# Redesigning a minibinder against a bacterial HNH endonuclease, one mutant at a time

The target is an HNH endonuclease from Bacteria, possibly a single domain of it; HNH enzymes are best known for cutting DNA. The binder is an 89-residue minibinder.

Target sequence: MTTTTSDFRNELIRLLAKAQEFGFIAVDINAGQIHRRVGDYPGKDHRMPACCAAMLGTMTLDDEIVVQPPSGKGARLTIRYRLPRPPVK

Starting binder: QESLKEREEYVEKPLSKGQDLEETFKQAIFNFFIGTKELDKFEKYYKKLMKSVKKEEKKGYSEEELRKILLKIFSKFFEEVEKELKLNQ

A model of the two together, with the target as the first chain:
């Protein structure tokens, strides 16, 4: 569901903003952690692809995939985000 | 045991690879708070932890002794957070 992707993206942005406030220069974020934080639980595997899409879509060229699951969109997906984040305009 | 796995994965393994001790603890604690709904309180607890870490770093311990001391501080930190945040309802 498209609203589910936005929910995951919003949570990711919130986490990265907190990490930036705390002075991180990089932070590793795991898809399973994001999925668990976002609200109620619709269909299981369907939500994980939306979560991974939000994480991948937020990457810049300075970010790096630390763990890439075989399917490309699984709970093991882990991305290292560089901080501070560039402004989104 | 989740805390033992977190210690090995986020602290002991990165330290064996020569990663900075402060950065390692900061990342581990942030990842812990990602798994909760209390991320807003991370800064309060992180500041408290960092005061303890800085105090011990100034004492001139060997790297091995400092690691042991900080692991103990890290364990006490998790105990305090779980108690105060009522993570079991």
């Amino acid at each position: 569901m498209t609203t589910t992707t936005s929910d995951f993206r919003n949570e990711l942005i919130r986490l990265l903003a907190k990490a930036q406030e705390f002075g991180f220069i990089a932070v590793d974020i795991n898809a399973g952690q994001i999925h668990r934080r976002v609200g109620d639980y619709p269909g299981k595997d369907h939500r994980m692809p939306a979560c991974c899409a939000a994480m991948l879509g937020t990457m810049t060229l300075d970010d790096e995939i630390v763990v890439q699951p075989p399917s490309g969109k699984g709970a093991r997906l882990t991305i290292r985000y560089r901080l501070p984040r560039p402004p989104v305009k | 045991q989740e805390s033992l796995k977190e210690r090995e994965e986020y602290v002991e393994k990165p330290l064996s690879k020569g990663q900075d001790l402060e950065e390692t603890f900061k990342q581990a604690i942030f990842n812990f708070f990602i798994g909760t709904k209390e991320l807003d309180k991370f800064e309060k607890y992180y500041k408290k932890l960092m005061k303890s870490v800085k105090k011990e770093e100034k004492k001139g311990y060997s790297e091995e002794e400092l690691r042991k001391i900080l692991l103990k501080i890290f364990s006490k930190f998790f105990e305090e957070v779980e108690k105060e945040l009522k993570l079991n309802q």

Every structure and outcome here is computed, read from predicted complexes and judged at the binding interface, not measured. Whether any of these designs really binds is unknown.

The target site mixes greasy and charged surface. L15, K18, A19 and F22 lie on one helix, F24 follows in a loop, and A26 to N30 form a strand. Q33, I34, R36 and R37 sit on a second helix, with V66, V67, R76, T78 and R80 along another edge. In the starting model, binder helix 2 does most of the work: K26 and F30 meet the F22/F24 region, Q27 reaches D28, and I34 lies against L15 and Q33. Binder F42 and E43, on helix 3, also touch F22.

Each mutant below is built on the running best at that point, and its substitutions carry forward only if it becomes the new running best.

## The F22/F24 corner and the helix 1 edge

The first mutant combines K26F on helix 2 with E43I on helix 3. When you put K26F and E43I into the binder, predicted affinity for the target falls, so the starting design stays the running best. Before the change, binder K26 hydrogen-bonds to the backbone of target F22 and packs against F22 and F24, while E43 rests on F22 with target E21, a like charge, nearby. The mutant's model gives no dependable placement for either new side chain. A plausible cost is K26's polar, charged end, which phenylalanine lacks, but the pair can't be separated.

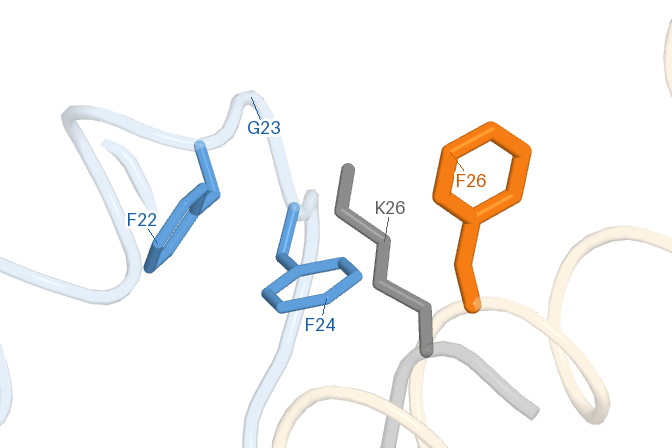
Close-up of K26F, with the old side chain in gray, the new one in orange and target residues F22, G23 and F24 in blue. Dashes in these pictures mark polar contacts in a single prediction; the text goes by what most predictions agree on, which may be fewer bonds.

The next mutant carries E6D and P14M on helix 1, plus K26R and G35A on helix 2. Compared with the running best, the set is predicted to enhance affinity for the target by a large margin, and all four substitutions carry forward. R26 keeps the hydrogen bond to the F22 backbone and still packs on F24. M14 finds V66, A35 now touches Q33 and R36, and D6 only grazes R76. Elsewhere, binder E9 gains a salt bridge with R76 and Y10 a hydrogen bond to D28, while F30 lets go of K18. The added nonpolar contact may help, but nothing here says which substitution matters most.

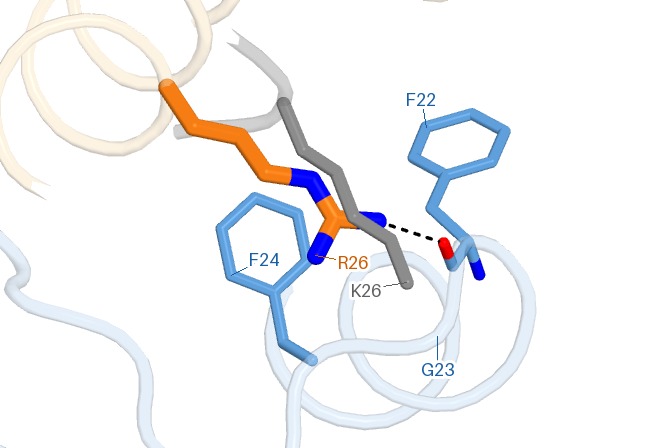
Close-up of K26R, with target residues F22, G23 and F24.

## Binder Y10 and the D28 strand

Now Y10R on helix 1 is paired with R26L on helix 2. Together they are expected to weaken binding severely, and the running best stands. It has Y10 hydrogen-bonded to target D28 and packed on D28 and T78, with R26 holding the F22 backbone. Neither replacement has a trustworthy position in the new model. Leucine can't make R26's side-chain hydrogen bond, and arginine lacks tyrosine's aromatic ring; either loss could contribute.

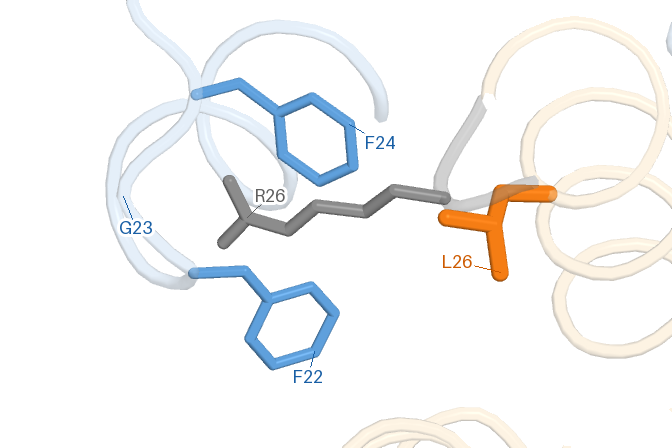
Close-up of R26L, laid onto the earlier design's pose, with target residues F22, G23 and F24.

Another mutant joins Y10F to K37H, the latter in the loop after helix 2. As long as Y10F and K37H are included, the binder is predicted to underperform the running best by a wide margin, so neither is kept. Phenylalanine retains the ring but drops the hydroxyl, and with it the means to hydrogen-bond to D28. K37 had been packing on target R37. The model can't place either new residue reliably, so the blame stays shared.

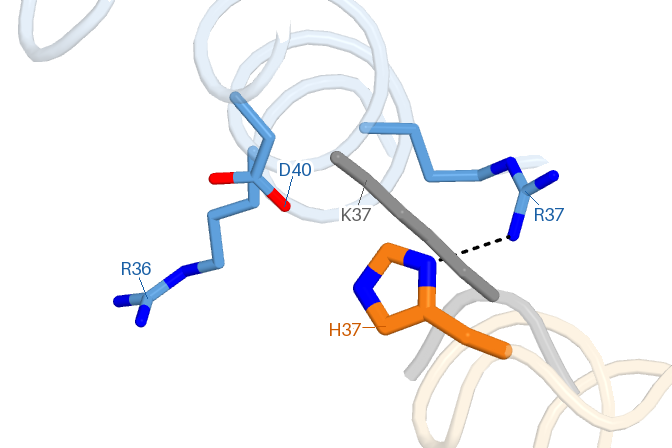
Close-up of K37H, with target residues R36, R37 and D40.

## The strand backbone and the face of F22

E2Q, in the loop at the start of the binder, comes with Q27T on helix 2. When you put E2Q and Q27T into the binder, predicted affinity for the target falls, and both are dropped. E2 forms a salt bridge with target R36; neutral glutamine can't, and Q2 has no lasting contact. Q27 packs on F24, V27 and D28 and hydrogen-bonds to the backbone of A26 and D28, whereas T27 only packs on D28. Threonine's shorter side chain probably gives up some reach, though E2Q may account for part of the drop.

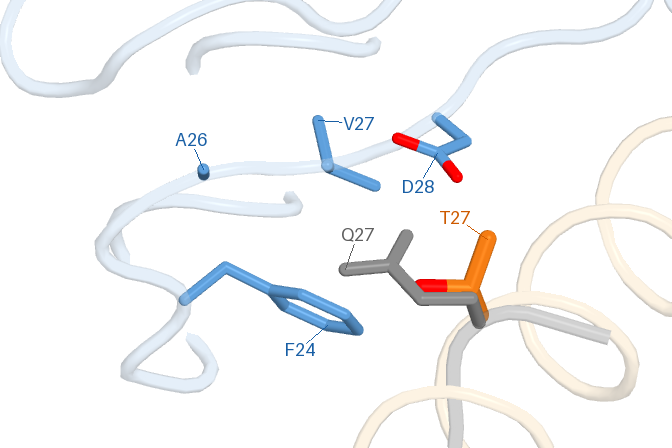
Close-up of Q27T, with target residues F24, A26, V27 and D28.

E43L on helix 3 is a single substitution. Compared with the running best, E43L is predicted to preserve affinity for the target, with no gain that would earn it a place, so E43 remains. Both side chains pack on F22. Leucine suits a greasy neighbor, yet in this model R26 loses its hydrogen bond to the F22 backbone, which may offset any benefit.

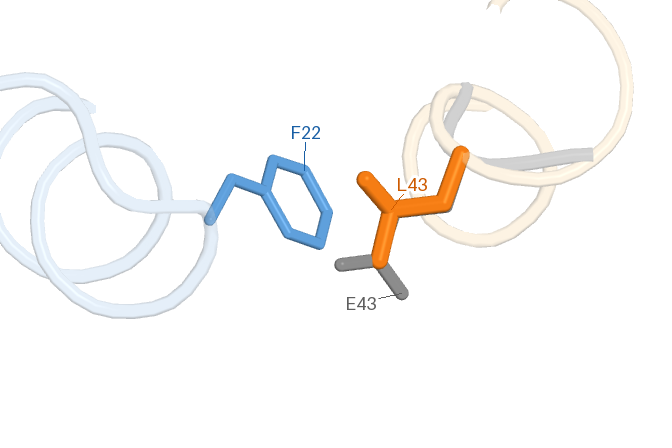
Close-up of E43L, with target residue F22.

The next mutant has S3P near the start of helix 1 and Q27N on helix 2. S3P and Q27N are expected to improve binding, and both join the running best. S3 had hardly met Q33, while P3 packs on R36. N27 gives up contacts with F24, V27 and A26 but keeps its side-chain hydrogen bond to the D28 backbone and its packing on D28. Binder L39 loses its packing on K18 and F22. An amide at position 27 seems to suit the exposed strand backbone, but S3P may deserve some or all of the credit.

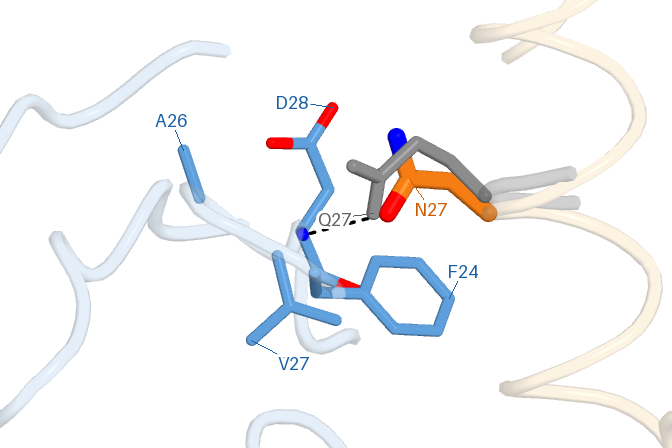
Close-up of Q27N, with target residues F24, A26, V27 and D28.

## The target helix from Q33 to R37

A35P sits late in helix 2. As long as A35P is included, the binder is predicted to track the running best closely, so A35 stays. Both residues pack on Q33 and R36. Around them, K37 loses its contacts with R37 and N31 trades packing on Q33 for a backbone hydrogen bond to it, while I34 reaches I29 and L39 returns to K18. These gains and losses may roughly cancel.

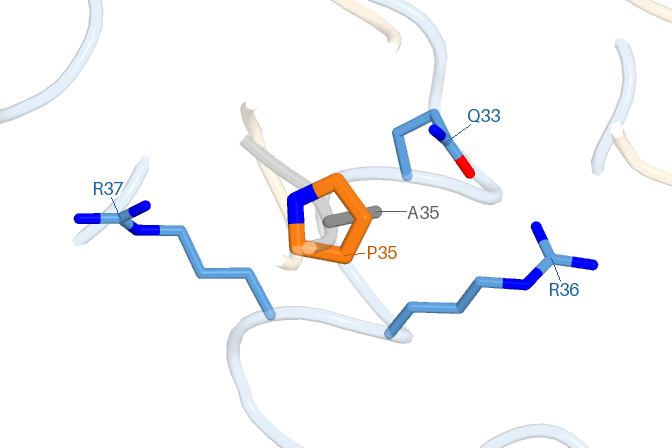
Close-up of A35P, with target residues Q33, R36 and R37.

This mutant pairs R7I on helix 1 with N31S on helix 2. When you put R7I and N31S into the binder, predicted affinity for the target falls sharply, and neither is kept. The N31 side chain hydrogen-bonds to the backbone of D28 and N30 and packs on Q33; S31 merely brushes N30 and Q33. I7 has only a glancing contact with Q33, where R7 had none. Serine is shorter than asparagine, so lost reach to the strand is a reasonable suspect, though not an isolated one.

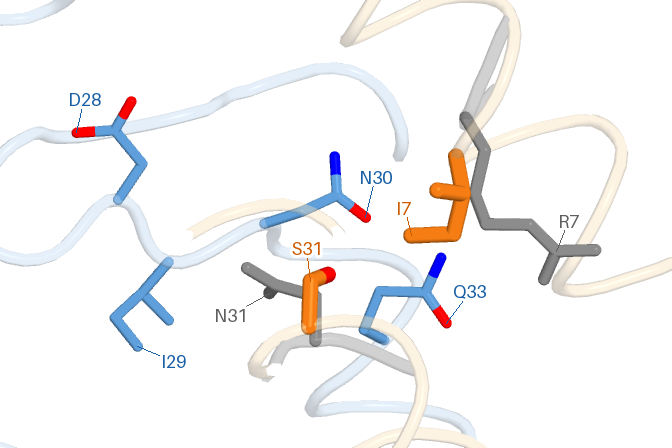
Close-up of N31S and R7I, with target residues D28, I29, N30 and Q33.

Here E23K on helix 2 meets K37M in the following loop. Compared with the running best, E23K and K37M are predicted to reduce affinity for the target, so both are left out. Position 23 touches nothing lasting on the target before or after. K37 packs on R37 and hydrogen-bonds to its backbone; M37 scarcely makes contact, and methionine has no charged group to replace lysine's. A new backbone hydrogen bond from Q1 to R36 evidently doesn't make up the difference.

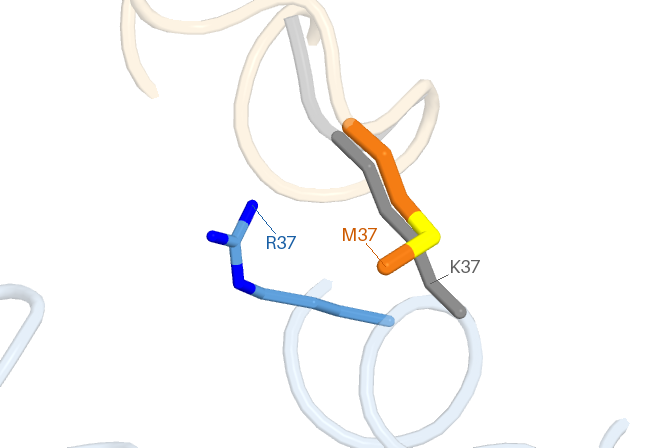
Close-up of K37M, with target residue R37.

## D28, R36 and F22 revisited

Y10K is tested alone. Y10K is expected to weaken binding severely, and Y10 stays. The tyrosine hydrogen-bonds to D28 and packs on D28 and T78, while the model offers no reliable position for K10. Lysine's positive charge might look attractive beside an aspartate, but it brings no aromatic ring. With phenylalanine and arginine also faring badly here, albeit in pairs, ring and hydroxyl together look important.

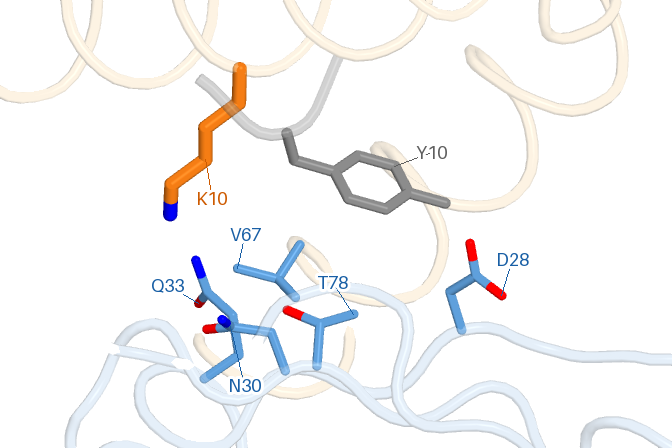
Close-up of Y10K, with target residues D28, N30, Q33, V67 and T78.

P3A on helix 1 arrives with L39V on helix 3. As long as P3A and L39V are included, the binder is predicted to underperform the running best, so P3 and L39 remain. A3 only skims R36, where P3 packed. V39, oddly, packs on K18 and F22 better than L39 did, and binder D40 gains a salt bridge with K18, but K37 loses its hydrogen bond to the R37 backbone. The contacts point both ways and don't settle the cause.

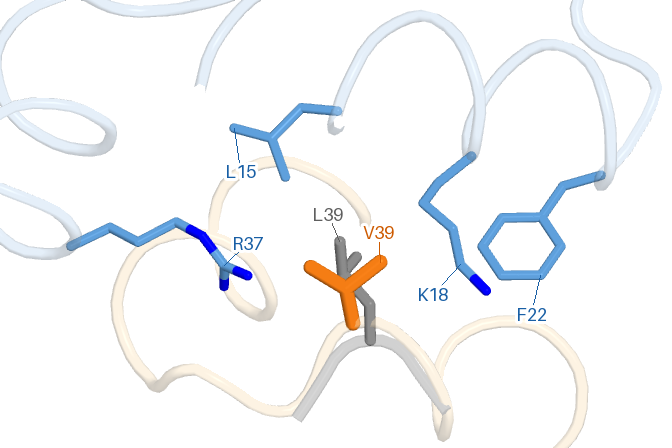
Close-up of L39V, with target residues L15, K18, F22 and R37.

E43F puts an aromatic ring where glutamate packs on F22. When you put E43F into the binder, predicted affinity for the target falls, and E43 is retained. F43 makes no steady contact with the target. R26 loses its hydrogen bond to the F22 backbone, I34 its packing on Q33, and K37 its hydrogen bond to the R37 backbone. The larger ring may simply fit poorly here; being hydrophobic isn't enough.

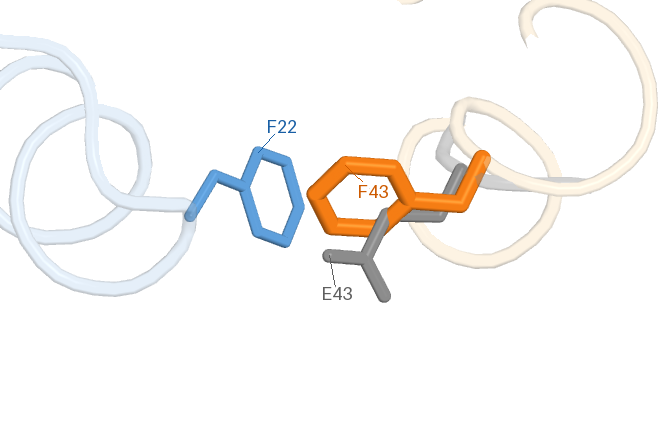
Close-up of E43F, with target residue F22.

## The N30/Q33 patch

R7M, on helix 1, is another single substitution. Compared with the running best, R7M is predicted to enhance affinity for the target, and it carries forward. R7 had no steady partner, whereas M7 packs on N30 and Q33. Nearby, Q1 and P3 gain backbone hydrogen bonds to R36 and Q33, and D6 forms a salt bridge with R36. An uncharged, flexible side chain seems to suit this patch better than arginine.

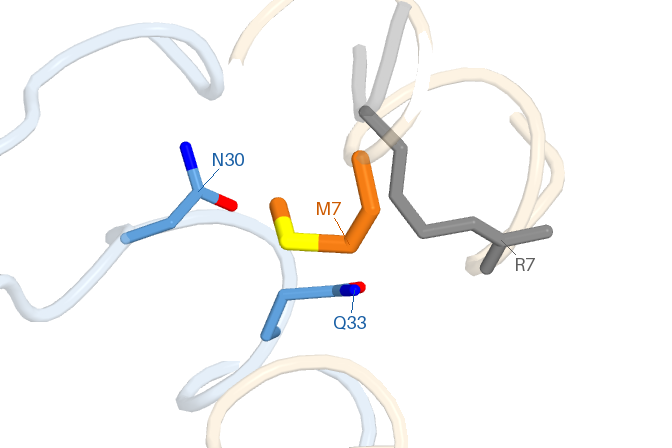
Close-up of R7M, with target residues N30 and Q33.

E2D in the first loop is combined with N31Y on helix 2. E2D and N31Y are expected to weaken binding severely, so neither is adopted. E2 was only lightly touching R36, while N31's side chain was hydrogen-bonding to the backbone of D28 and N30. The mutant's model leaves both new residues without a dependable position. Tyrosine is much bulkier than asparagine and may not fit, although E2D also changes here.

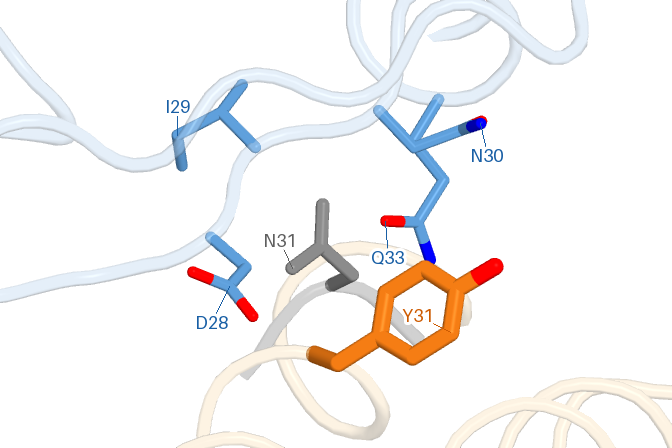
Close-up of N31Y, with target residues D28, I29, N30 and Q33.

## The greasy pocket around binder F30

Four substitutions come together: M14S on helix 1, F30A and F32M on helix 2, and E43L on helix 3. As long as all four are included, the binder is predicted to underperform the running best by a wide margin, and all are rejected. F30 packs on A19, F22, F24, V27 and I29, and M14 on V66; F32 barely meets Q33. None of the new side chains is placed with confidence. Alanine and serine are both much smaller, so lost hydrophobic contact is a likely factor, but the four aren't separated.

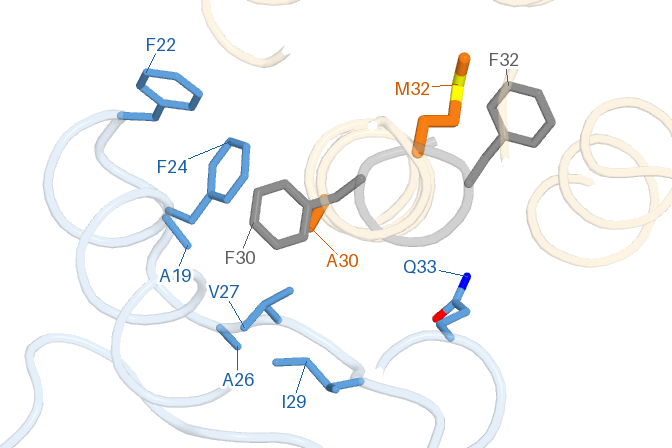
Close-up of F30A and F32M, with target residues A19, F22, F24, A26, V27, I29 and Q33.

The next set is E2D, R26I, F30D and E43N. When you put these four into the binder, predicted affinity for the target falls sharply, and the running best is unchanged. F30D would set a negative charge among the nonpolar residues that F30 covers, and isoleucine can't make R26's side-chain hydrogen bond to the F22 backbone. Either could hurt, but no new residue has a reliable position and the shares can't be divided.

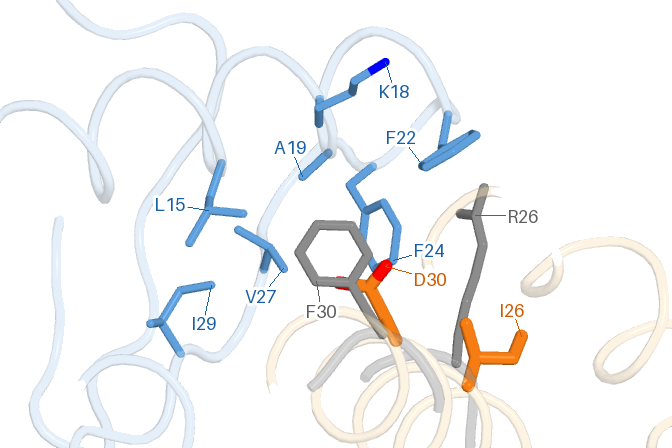
Close-up of F30D and R26I, laid onto the earlier design's pose, with target residues L15, K18, A19, F22, F24, V27 and I29.

## The V66 edge

K17R, near the end of helix 1, is paired with S52I on helix 3. Compared with the running best, K17R and S52I are predicted to enhance affinity for the target, and both are kept. R17 preserves lysine's positive charge and its hydrogen bond to the V66 backbone. Position 52 touches nothing steady on the target in either version, and Y10 even loses its packing on T78. The listed contacts don't explain the gain.

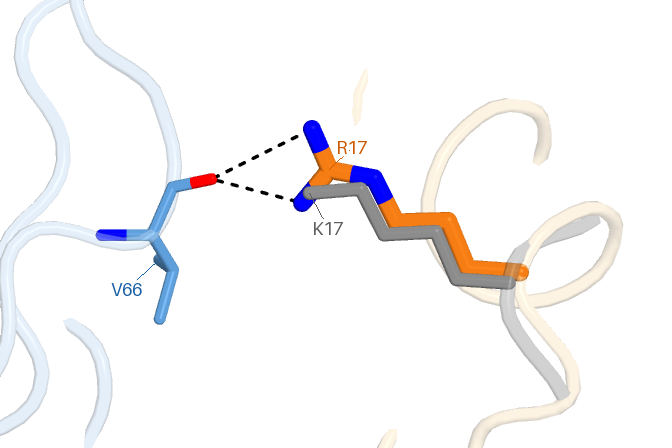
Close-up of K17R, with target residue V66.

## The design that comes out on top

That mutant is the overall best, with predicted affinity far above the starting design's. It carries S3P, E6D, R7M, P14M, K17R, K26R, Q27N, G35A and S52I.

Final binder: QEPLKDMEEYVEKMLSRGQDLEETFRNAIFNFFIATKELDKFEKYYKKLMKIVKKEEKKGYSEEELRKILLKIFSKFFEEVEKELKLNQ

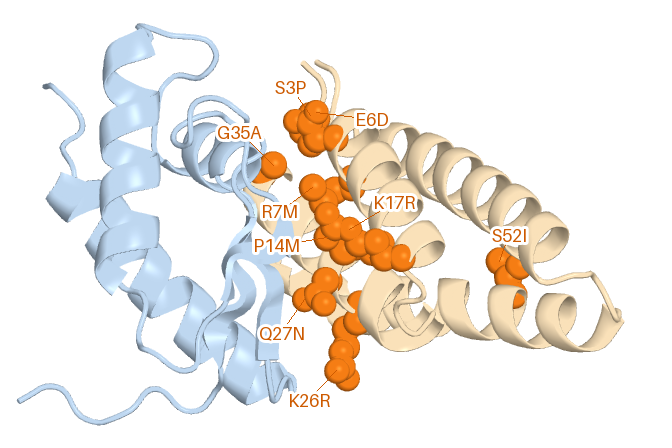
The whole final complex, with the target in pale blue, the binder in pale orange and the side chains that differ from the start as orange spheres.

## What this target wants from a binder

The predictions favor a greasy center with polar contacts around it. Binder F30 fills the pocket lined by A19, F22, F24, V27 and I29, so a large hydrophobic side chain looks right there; alanine and aspartate appear only in mutants that do far worse, always with other changes.

Against the D28 strand, keep Y10, the best-supported position: lysine alone is predicted to be very costly. Asparagine at 31 and an amide at 27 suit the strand backbone, though their replacements were never tested alone. At 26, the predictions favor a long, positively charged side chain that can reach the F22 backbone; phenylalanine, leucine and isoleucine all sit in losing combinations.

At 7, methionine has clean support for packing on N30 and Q33. M14 against V66, P3 against R36 and a small residue at 35 look useful, with less certainty because they arrived in groups; proline at 35 does about as well as alanine. An acidic residue near R36 or R76 can form a salt bridge, as D6 and E9 do, and K37 is worth leaving alone, since both replacements came in losing pairs. At 43, leucine holds level with glutamate but phenylalanine does not, so avoid assuming that more hydrophobic bulk beside F22 will help.